User: What chemical problem does this site on Streptomyces isopentenyldiphosphate isomerase pose for a 66-residue minibinder?

Target: MNAPAPDRRPSGAFPPDGRGPETRAAGRYAAEGCAAERHGSERHASEGYVSERVDYVDPRDRVVAQGGRAAGPPTGLLRRYAATVCTDHAGRVLLYRRTASAPAYPDHYDVLIGGAVRSGEEYRAAALRELREELGWEQAPGLTEAYRIRVDDPHGACFLTVHRWVVDRAPRPDPSEIAWCGFVAPLAVLTGGYTPLVPAGAEAVRRLFPG

Starting binder: MEEIIELDEDEFIRLARELGMSDEEIAATLRAFKANGGGRFYLFVADGNYYFIPAEFAEEYLRRLR

Computed backbone of the complex, before any changes:
Amino acid sequence: MNAPAPDRRPSGAFPPDGRGPETRAAGRYAAEGCAAERHGSERHASEGYVSERVDYVDPRDRVVAQGGRAAGPPTGLLRRYAATVCTDHAGRVLLYRRTASAPAYPDHYDVLIGGAVRSGEEYRAAALRELREELGWEQAPGLTEAYRIRVDDPHGACFLTVHRWVVDRAPRPDPSEIAWCGFVAPLAVLTGGYTPLVPAGAEAVRRLFPG
Amino acid sequence: MEEIIELDEDEFIRLARELGMSDEEIAATLRAFKANGGGRFYLFVADGNYYFIPAEFAEEYLRRLR
């Protein structure tokens, strides 16, 4: 029943909004591409249900191919991912725990709300869509791009564009993606025993809250 | 197993619909590829997957990988 380490949860954490399983399937994308890469040989067994198309980019982030998401990038091309770090007006960062059923990084802590950029979608539009799907925020006034980096892994490379947004209302976490979320001091993300922490999320905290 | 088929815009649209792409996805692909000097497209099939690539990039991409 319990994990080897207790579920560490900050004061005032937000439980999921209790939406049903049907809405769960529609809102999940933060690291699905990486999970599909890890199960590349299995994508053929499930291809009857896979229809999502994505753009693939060259090292200069130009769209140069369109293909199935499960197929992965052609050699030398990259995926696009968009994410947001959310903060409150006190400068605390939204930390969440991924569900046990997440396709990538199950039960990990993270601060990046995001997922794969769809075919023809801009990074900012993808970031906003992921905020809506995962946390119920239909709009994010003042959402801004903070940085874009190349992330490499054995399943292919991507560009990750991280945005910032200062929240103006409480989150409504999607239970299919988020076990709970809460605002913590940026240093506490790195030092407060929130393990395991998604590496890209740790990097985002280091980049956005230096010192 | 690799197959490369050149398409004009109308052939791309027709084939993309047959392969199950939505009209929205087709329009998005056309916008992206026209920004890169489109007008001709390639269908690239490998390992049971298919990709659409603008002709300009397909030729450059293949040259750089050989």

Expert: The site is an exposed strand flanked by loops rich in glycine and proline. A binder has to cover small nonpolar side chains while satisfying backbone groups and charged residues that would otherwise bond with water. The starting design lays its third strand along the target's, with its second and third helices alongside. All structures and binding effects here are computed, not measured, and may be mistaken.

User: What does A28E do in the binder's second helix?

Expert: Predicted affinity decreases. Binder A28 rests against target G120, whereas the glutamate design cannot be placed reliably on the target. A long, charged side chain may be hard to fit so close to that loop. The start remains the working design.

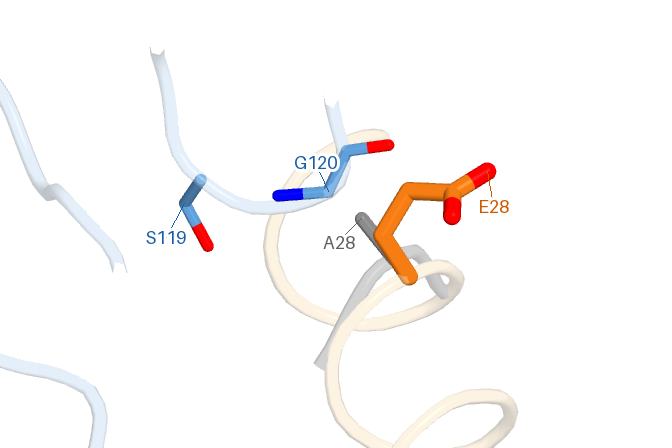
A28E is overlaid on the earlier pose near target S119 and G120, with the old side chain gray, the new one orange and target residues blue. These views use one predicted model apiece and draw its polar contacts as dashes; the text goes by what most predictions agree on, which may be fewer bonds.

User: And A28N at the same position?

Expert: Predicted affinity is about unchanged. Asparagine keeps the contact with target G120 and adds a hydrogen bond to the backbone of target S119. That bond may only repay the cost of removing water from the amide. The working design keeps alanine.

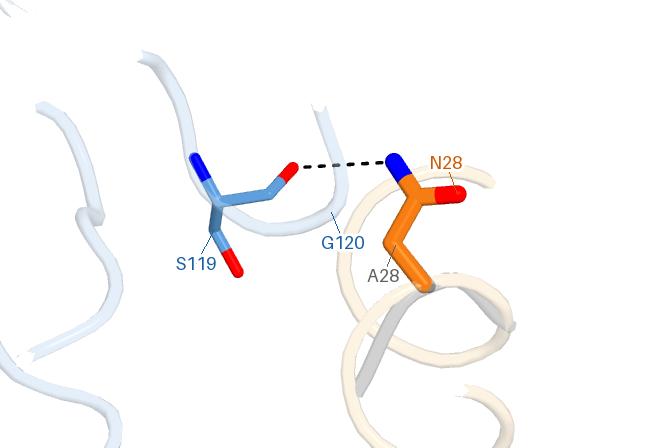
A28N is shown beside target S119 and G120.

User: What about Y50W with F52N, in the third strand?

Expert: The pair is predicted to weaken binding. Binder Y50 lies against target R53 and bonds to it through its own backbone, while binder F52 pairs backbone to backbone with target Q66. The new contacts are uncertain. Asparagine suits strands poorly and tryptophan adds bulk, so either could disturb the pairing.

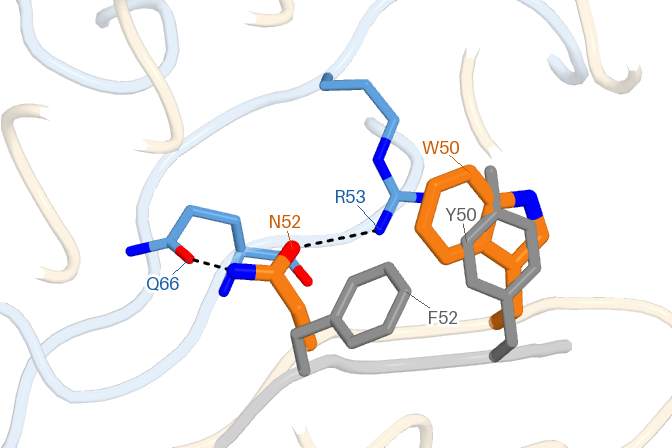
Y50W and F52N appear with target R53 and Q66.

User: How do Y51N and F52M fare?

Expert: They are expected to hurt. The ring of binder Y51 nestles against target Y56, G67 and P74, and the residue hydrogen-bonds to the backbone of target G72. No dependable arrangement emerges after the edits. Asparagine probably cannot fill the ring's space, though methionine may share the blame.

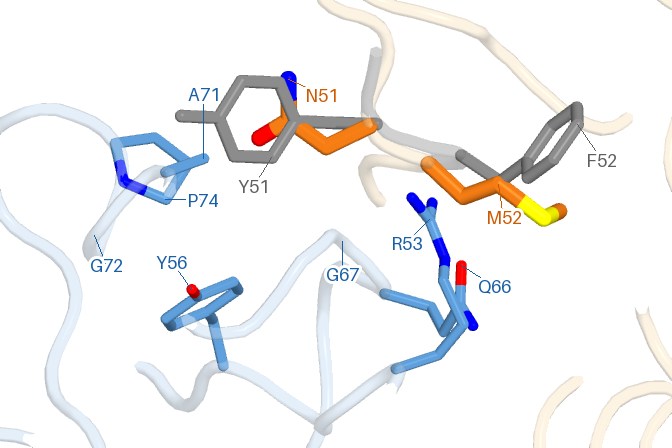
Y51N and F52M are overlaid on the earlier pose near target Y56, Q66, G72 and P74.

User: What happens with F33W in the second helix and F57M in the third?

Expert: This design is inferior by the score. Binder F33 covers target A65 and binder F57 covers target V64, but where their replacements sit is unresolved. Tryptophan might crowd the strand, although its effect cannot be separated from methionine's.

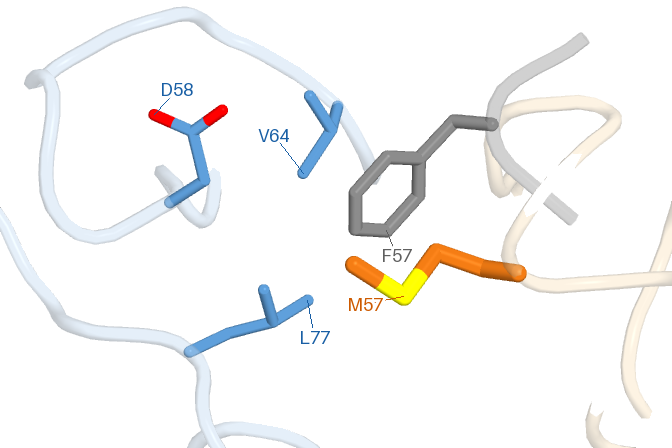
F57M is overlaid on the earlier pose beside target D58, V64 and L77.

User: Back in the third strand, what about Y51R and F52V?

Expert: The predicted effect is negative. The model no longer settles on a binding mode, so the contacts with target Y56, P74 and Q66 are in doubt. Valine generally suits strands, but flexible, charged arginine may be a poor substitute for the tyrosine ring.

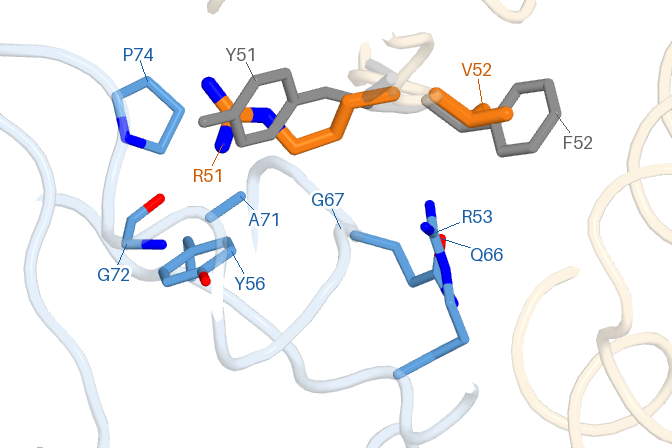
Y51R and F52V are overlaid on the earlier pose near target Y56, Q66 and P74.

User: And Y51E with I53A?

Expert: Predicted affinity decreases here too, and the binder's placement is unclear. The edits remove the ring at binder position 51 and shorten I53, which touches target A65. Lost nonpolar coverage is a plausible cause.

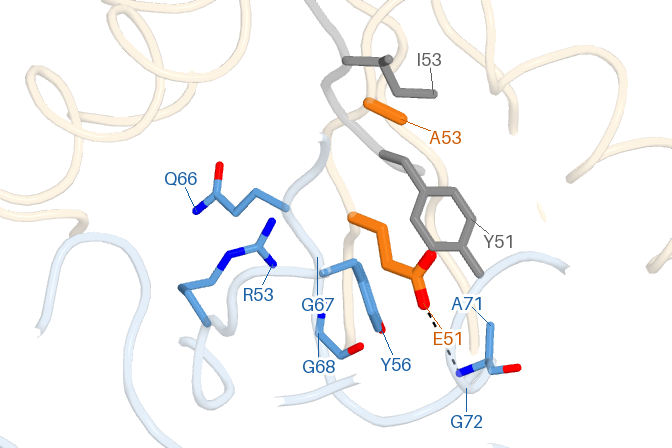
Y51E and I53A are shown with target Y56, Q66, G67 and G72.

User: What do F33Y and F57W do?

Expert: Together they are predicted to weaken binding. The original phenylalanines meet target A65 and V64, while the edited design has no trustworthy fit. Staying aromatic appears insufficient, perhaps because an added hydroxyl or a larger ring sits awkwardly on these small side chains.

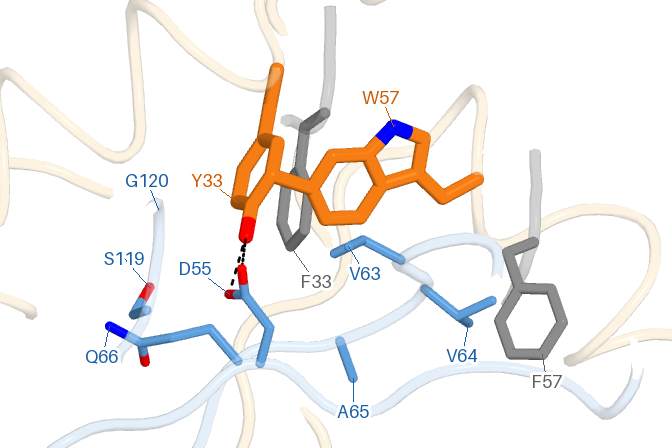
F33Y and F57W appear with target V63, V64, A65 and Q66.

User: What about F52Y alone?

Expert: It is expected to hurt. Binder F52 bonds to target Q66 through backbone atoms that tyrosine also has, yet the complex becomes uncertain. That contact does not explain the result, which suggests that the hydroxyl itself is unwelcome.

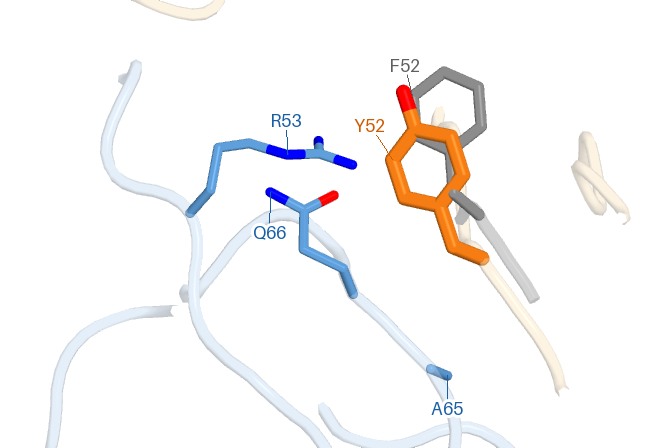
F52Y is overlaid on the earlier pose beside target R53, A65 and Q66.

User: How does E25Q fare in the second helix?

Expert: Predicted affinity increases. Binder E25 leans on target R53, whereas glutamine lies against target S119 and hydrogen-bonds to its backbone. Unlike glutamate, an amide can donate a hydrogen bond, which may suit this loop. Elsewhere, binder F33 gains contact with target V64, binder Y61 shifts from target L77 to P74, and binder Y50 stops resting on target R53. E25Q enters the working design.

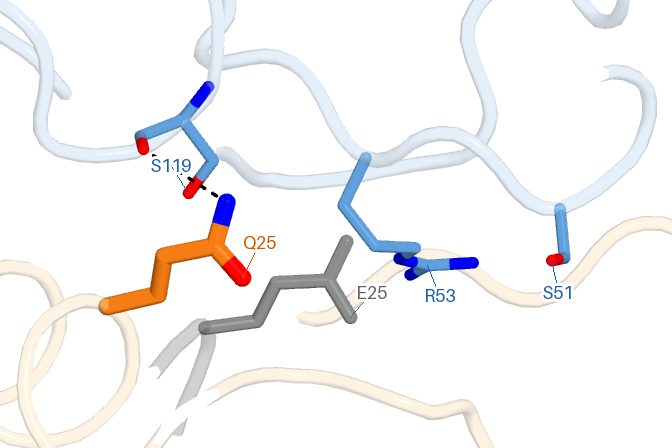
E25Q is shown with target S51, R53 and S119.

User: What follows from T29R in that helix and P54L in the loop after the third strand?

Expert: The result is inferior by the score. Binder T29 only grazes target D55, Q66 and S119, and binder P54 sits against target V64. An arginine near an aspartate might seem attractive, but no reliable structure supports a salt bridge. Arginine's bulk or leucine's fit in the loop could be responsible.

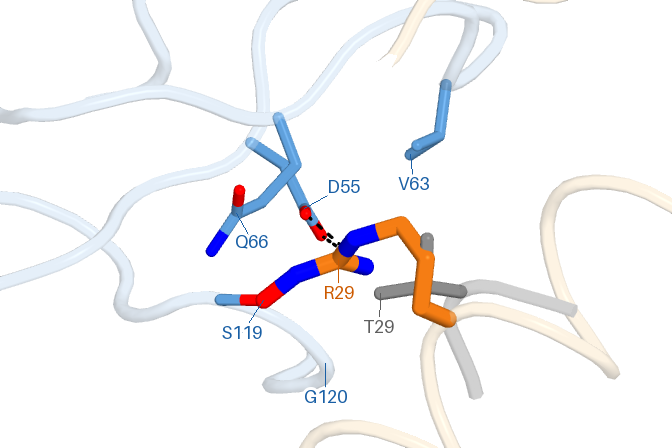
T29R appears with target D55, Q66 and S119.

User: And Q25N with F57Y?

Expert: Their predicted effect is negative. Binder Q25 bonds to target S119 and binder F57 covers target V64, and neither replacement can be located with confidence. Asparagine is one carbon shorter and might not reach the loop, but neither edit is isolated.

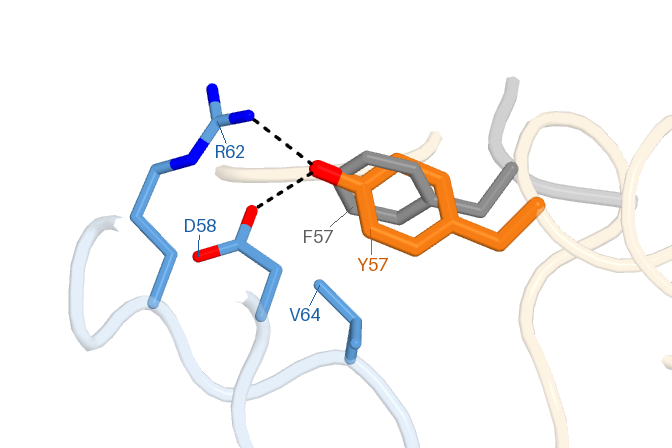
F57Y is shown beside target D58, R62 and V64.

User: What do Y50F and F52R do?

Expert: Predicted affinity decreases sharply. In the working design, binder Y50 and F52 use their backbones to bond with target R53 and Q66, and F52 also presses against Q66. The edited binder finds no convincing placement. A positive charge near target R53 could disrupt the pairing, and the lost hydroxyl may matter too.

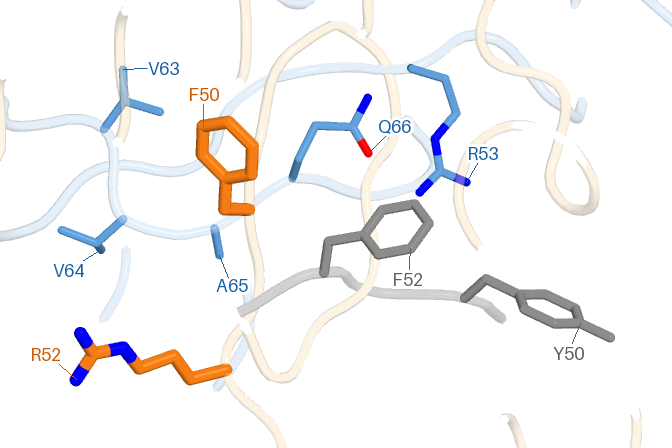
Y50F and F52R are overlaid on the earlier pose near target R53, A65 and Q66.

User: What about I53K with F57Y?

Expert: The design is roughly level by the score. Lysine lies against target A65, which isoleucine only brushes in the working design. Tyrosine retains contact with target V64 and adds hydrogen bonds to target D58 and R62, while binder Y61 loses target P74. Gains and losses may cancel. Tyrosine is thus tolerable in this pairing, which casts suspicion on Q25N earlier. Neither edit is kept.

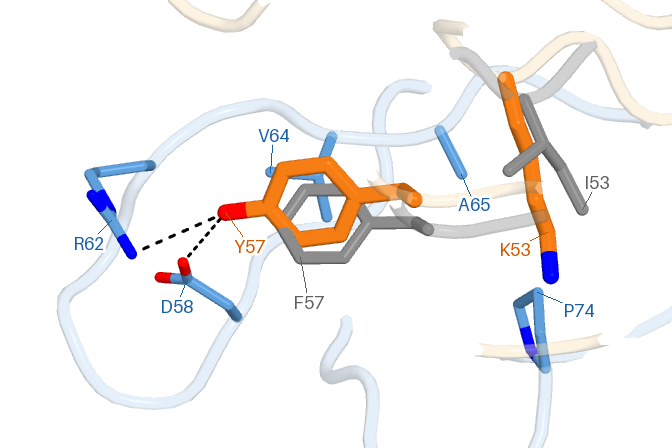
I53K and F57Y appear with target D58, R62, V64 and A65.

User: How do F44L, in the second strand, and F57T fare?

Expert: They are predicted to strengthen binding greatly. Binder F44 has no consistent target contact, while leucine just reaches target P74. At binder position 57, a ring resting on target V64 gives way to a hydrogen bond with that residue's backbone, and binder I53 settles onto target A65. Removing two bulky rings may let the binder seat more closely, though the credit cannot be divided. Both edits join the working design.

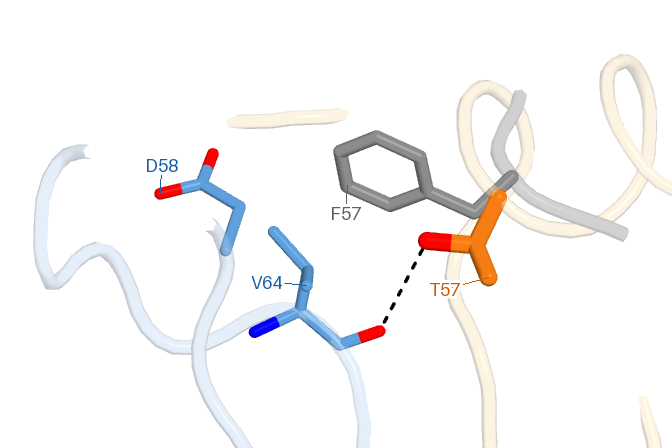
F57T is shown with target D58 and V64.

User: What happens with L19Y, in the first helix, and P54D?

Expert: The pair is expected to help. Binder D54 keeps proline's contact with target V64 and adds a backbone-to-backbone hydrogen bond there. Proline lacks a backbone NH, so replacing it may extend the strand pairing. Leucine also has that NH, however, and its design with T29R fares poorly, so the side chain or context probably matters.

Binder Y19 touches target R53 more lightly than L19 does, and binder L44 closes onto target P74. Binder T57 loses its bond to target V64, binder Y50 its bond to target R53, and binder F52 its close fit against target Q66. Both edits are carried forward, their separate effects unknown.

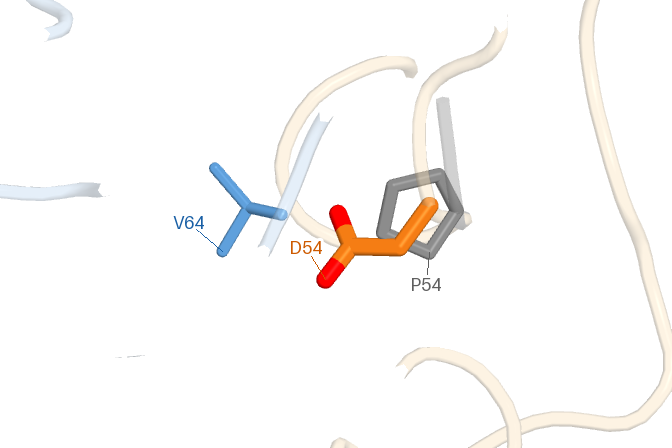
P54D appears beside target V64.

User: And V45I in the second strand?

Expert: The predicted effect is neutral. Neither valine nor isoleucine makes a lasting contact with the target, so the extra carbon probably has little to act on. The working design keeps valine.

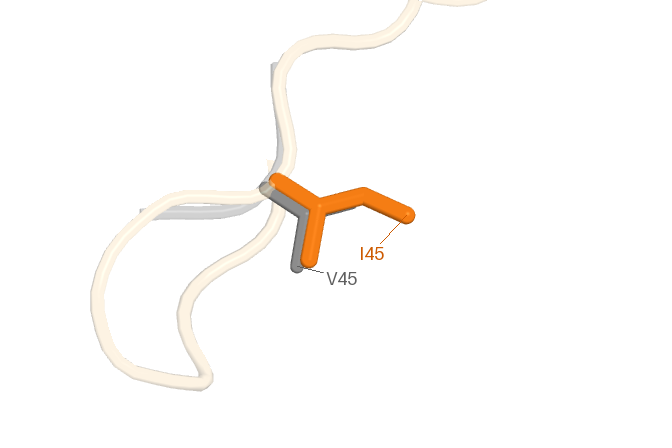
V45I is shown with no target residue close enough to draw.

User: Which design comes out best overall?

Expert: The one carrying L19Y, E25Q, F44L, P54D and F57T. Its predicted binding is far stronger than the start's, and its interface is modelled with confidence.

Final binder: MEEIIELDEDEFIRLAREYGMSDEQIAATLRAFKANGGGRFYLLVADGNYYFIDAETAEEYLRRLR

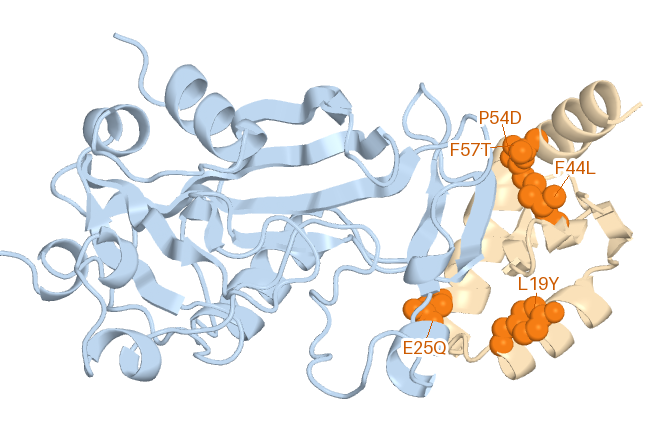
The final complex has the target in pale blue, the binder in pale orange and the changed side chains as orange spheres.

User: So what does this target want from a binder?

Expert: The predictions favor backbone pairing along the exposed strand, with binder F52 bonding to target Q66 and binder D54 to target V64. Binder N36 adds a bond to the backbone of target V63. Nonpolar binder residues A32, F33 and I53 cover target V63 to A65, although lysine at 53 appears tolerable alongside F57Y.

For the target loop from A71 to T75, they favor tyrosines at binder positions 51 and 61, each offering a ring and backbone hydrogen bonding, with binder L44 against target P74. At the edges, neutral binder Q25 meets target S119, binder M21 lies across target R53 and Q66, and binder E56 forms a salt bridge with target R62. Several of these positions are never edited, so their roles rest on modelled contacts alone.

The predictions also favor the smaller leucine and threonine at binder positions 44 and 57, taken together. They disfavor glutamate at 28 and tyrosine at 52. Every other design replacing binder F33, Y50, Y51 or F52 is also predicted to bind less well, although those edits all come in pairs.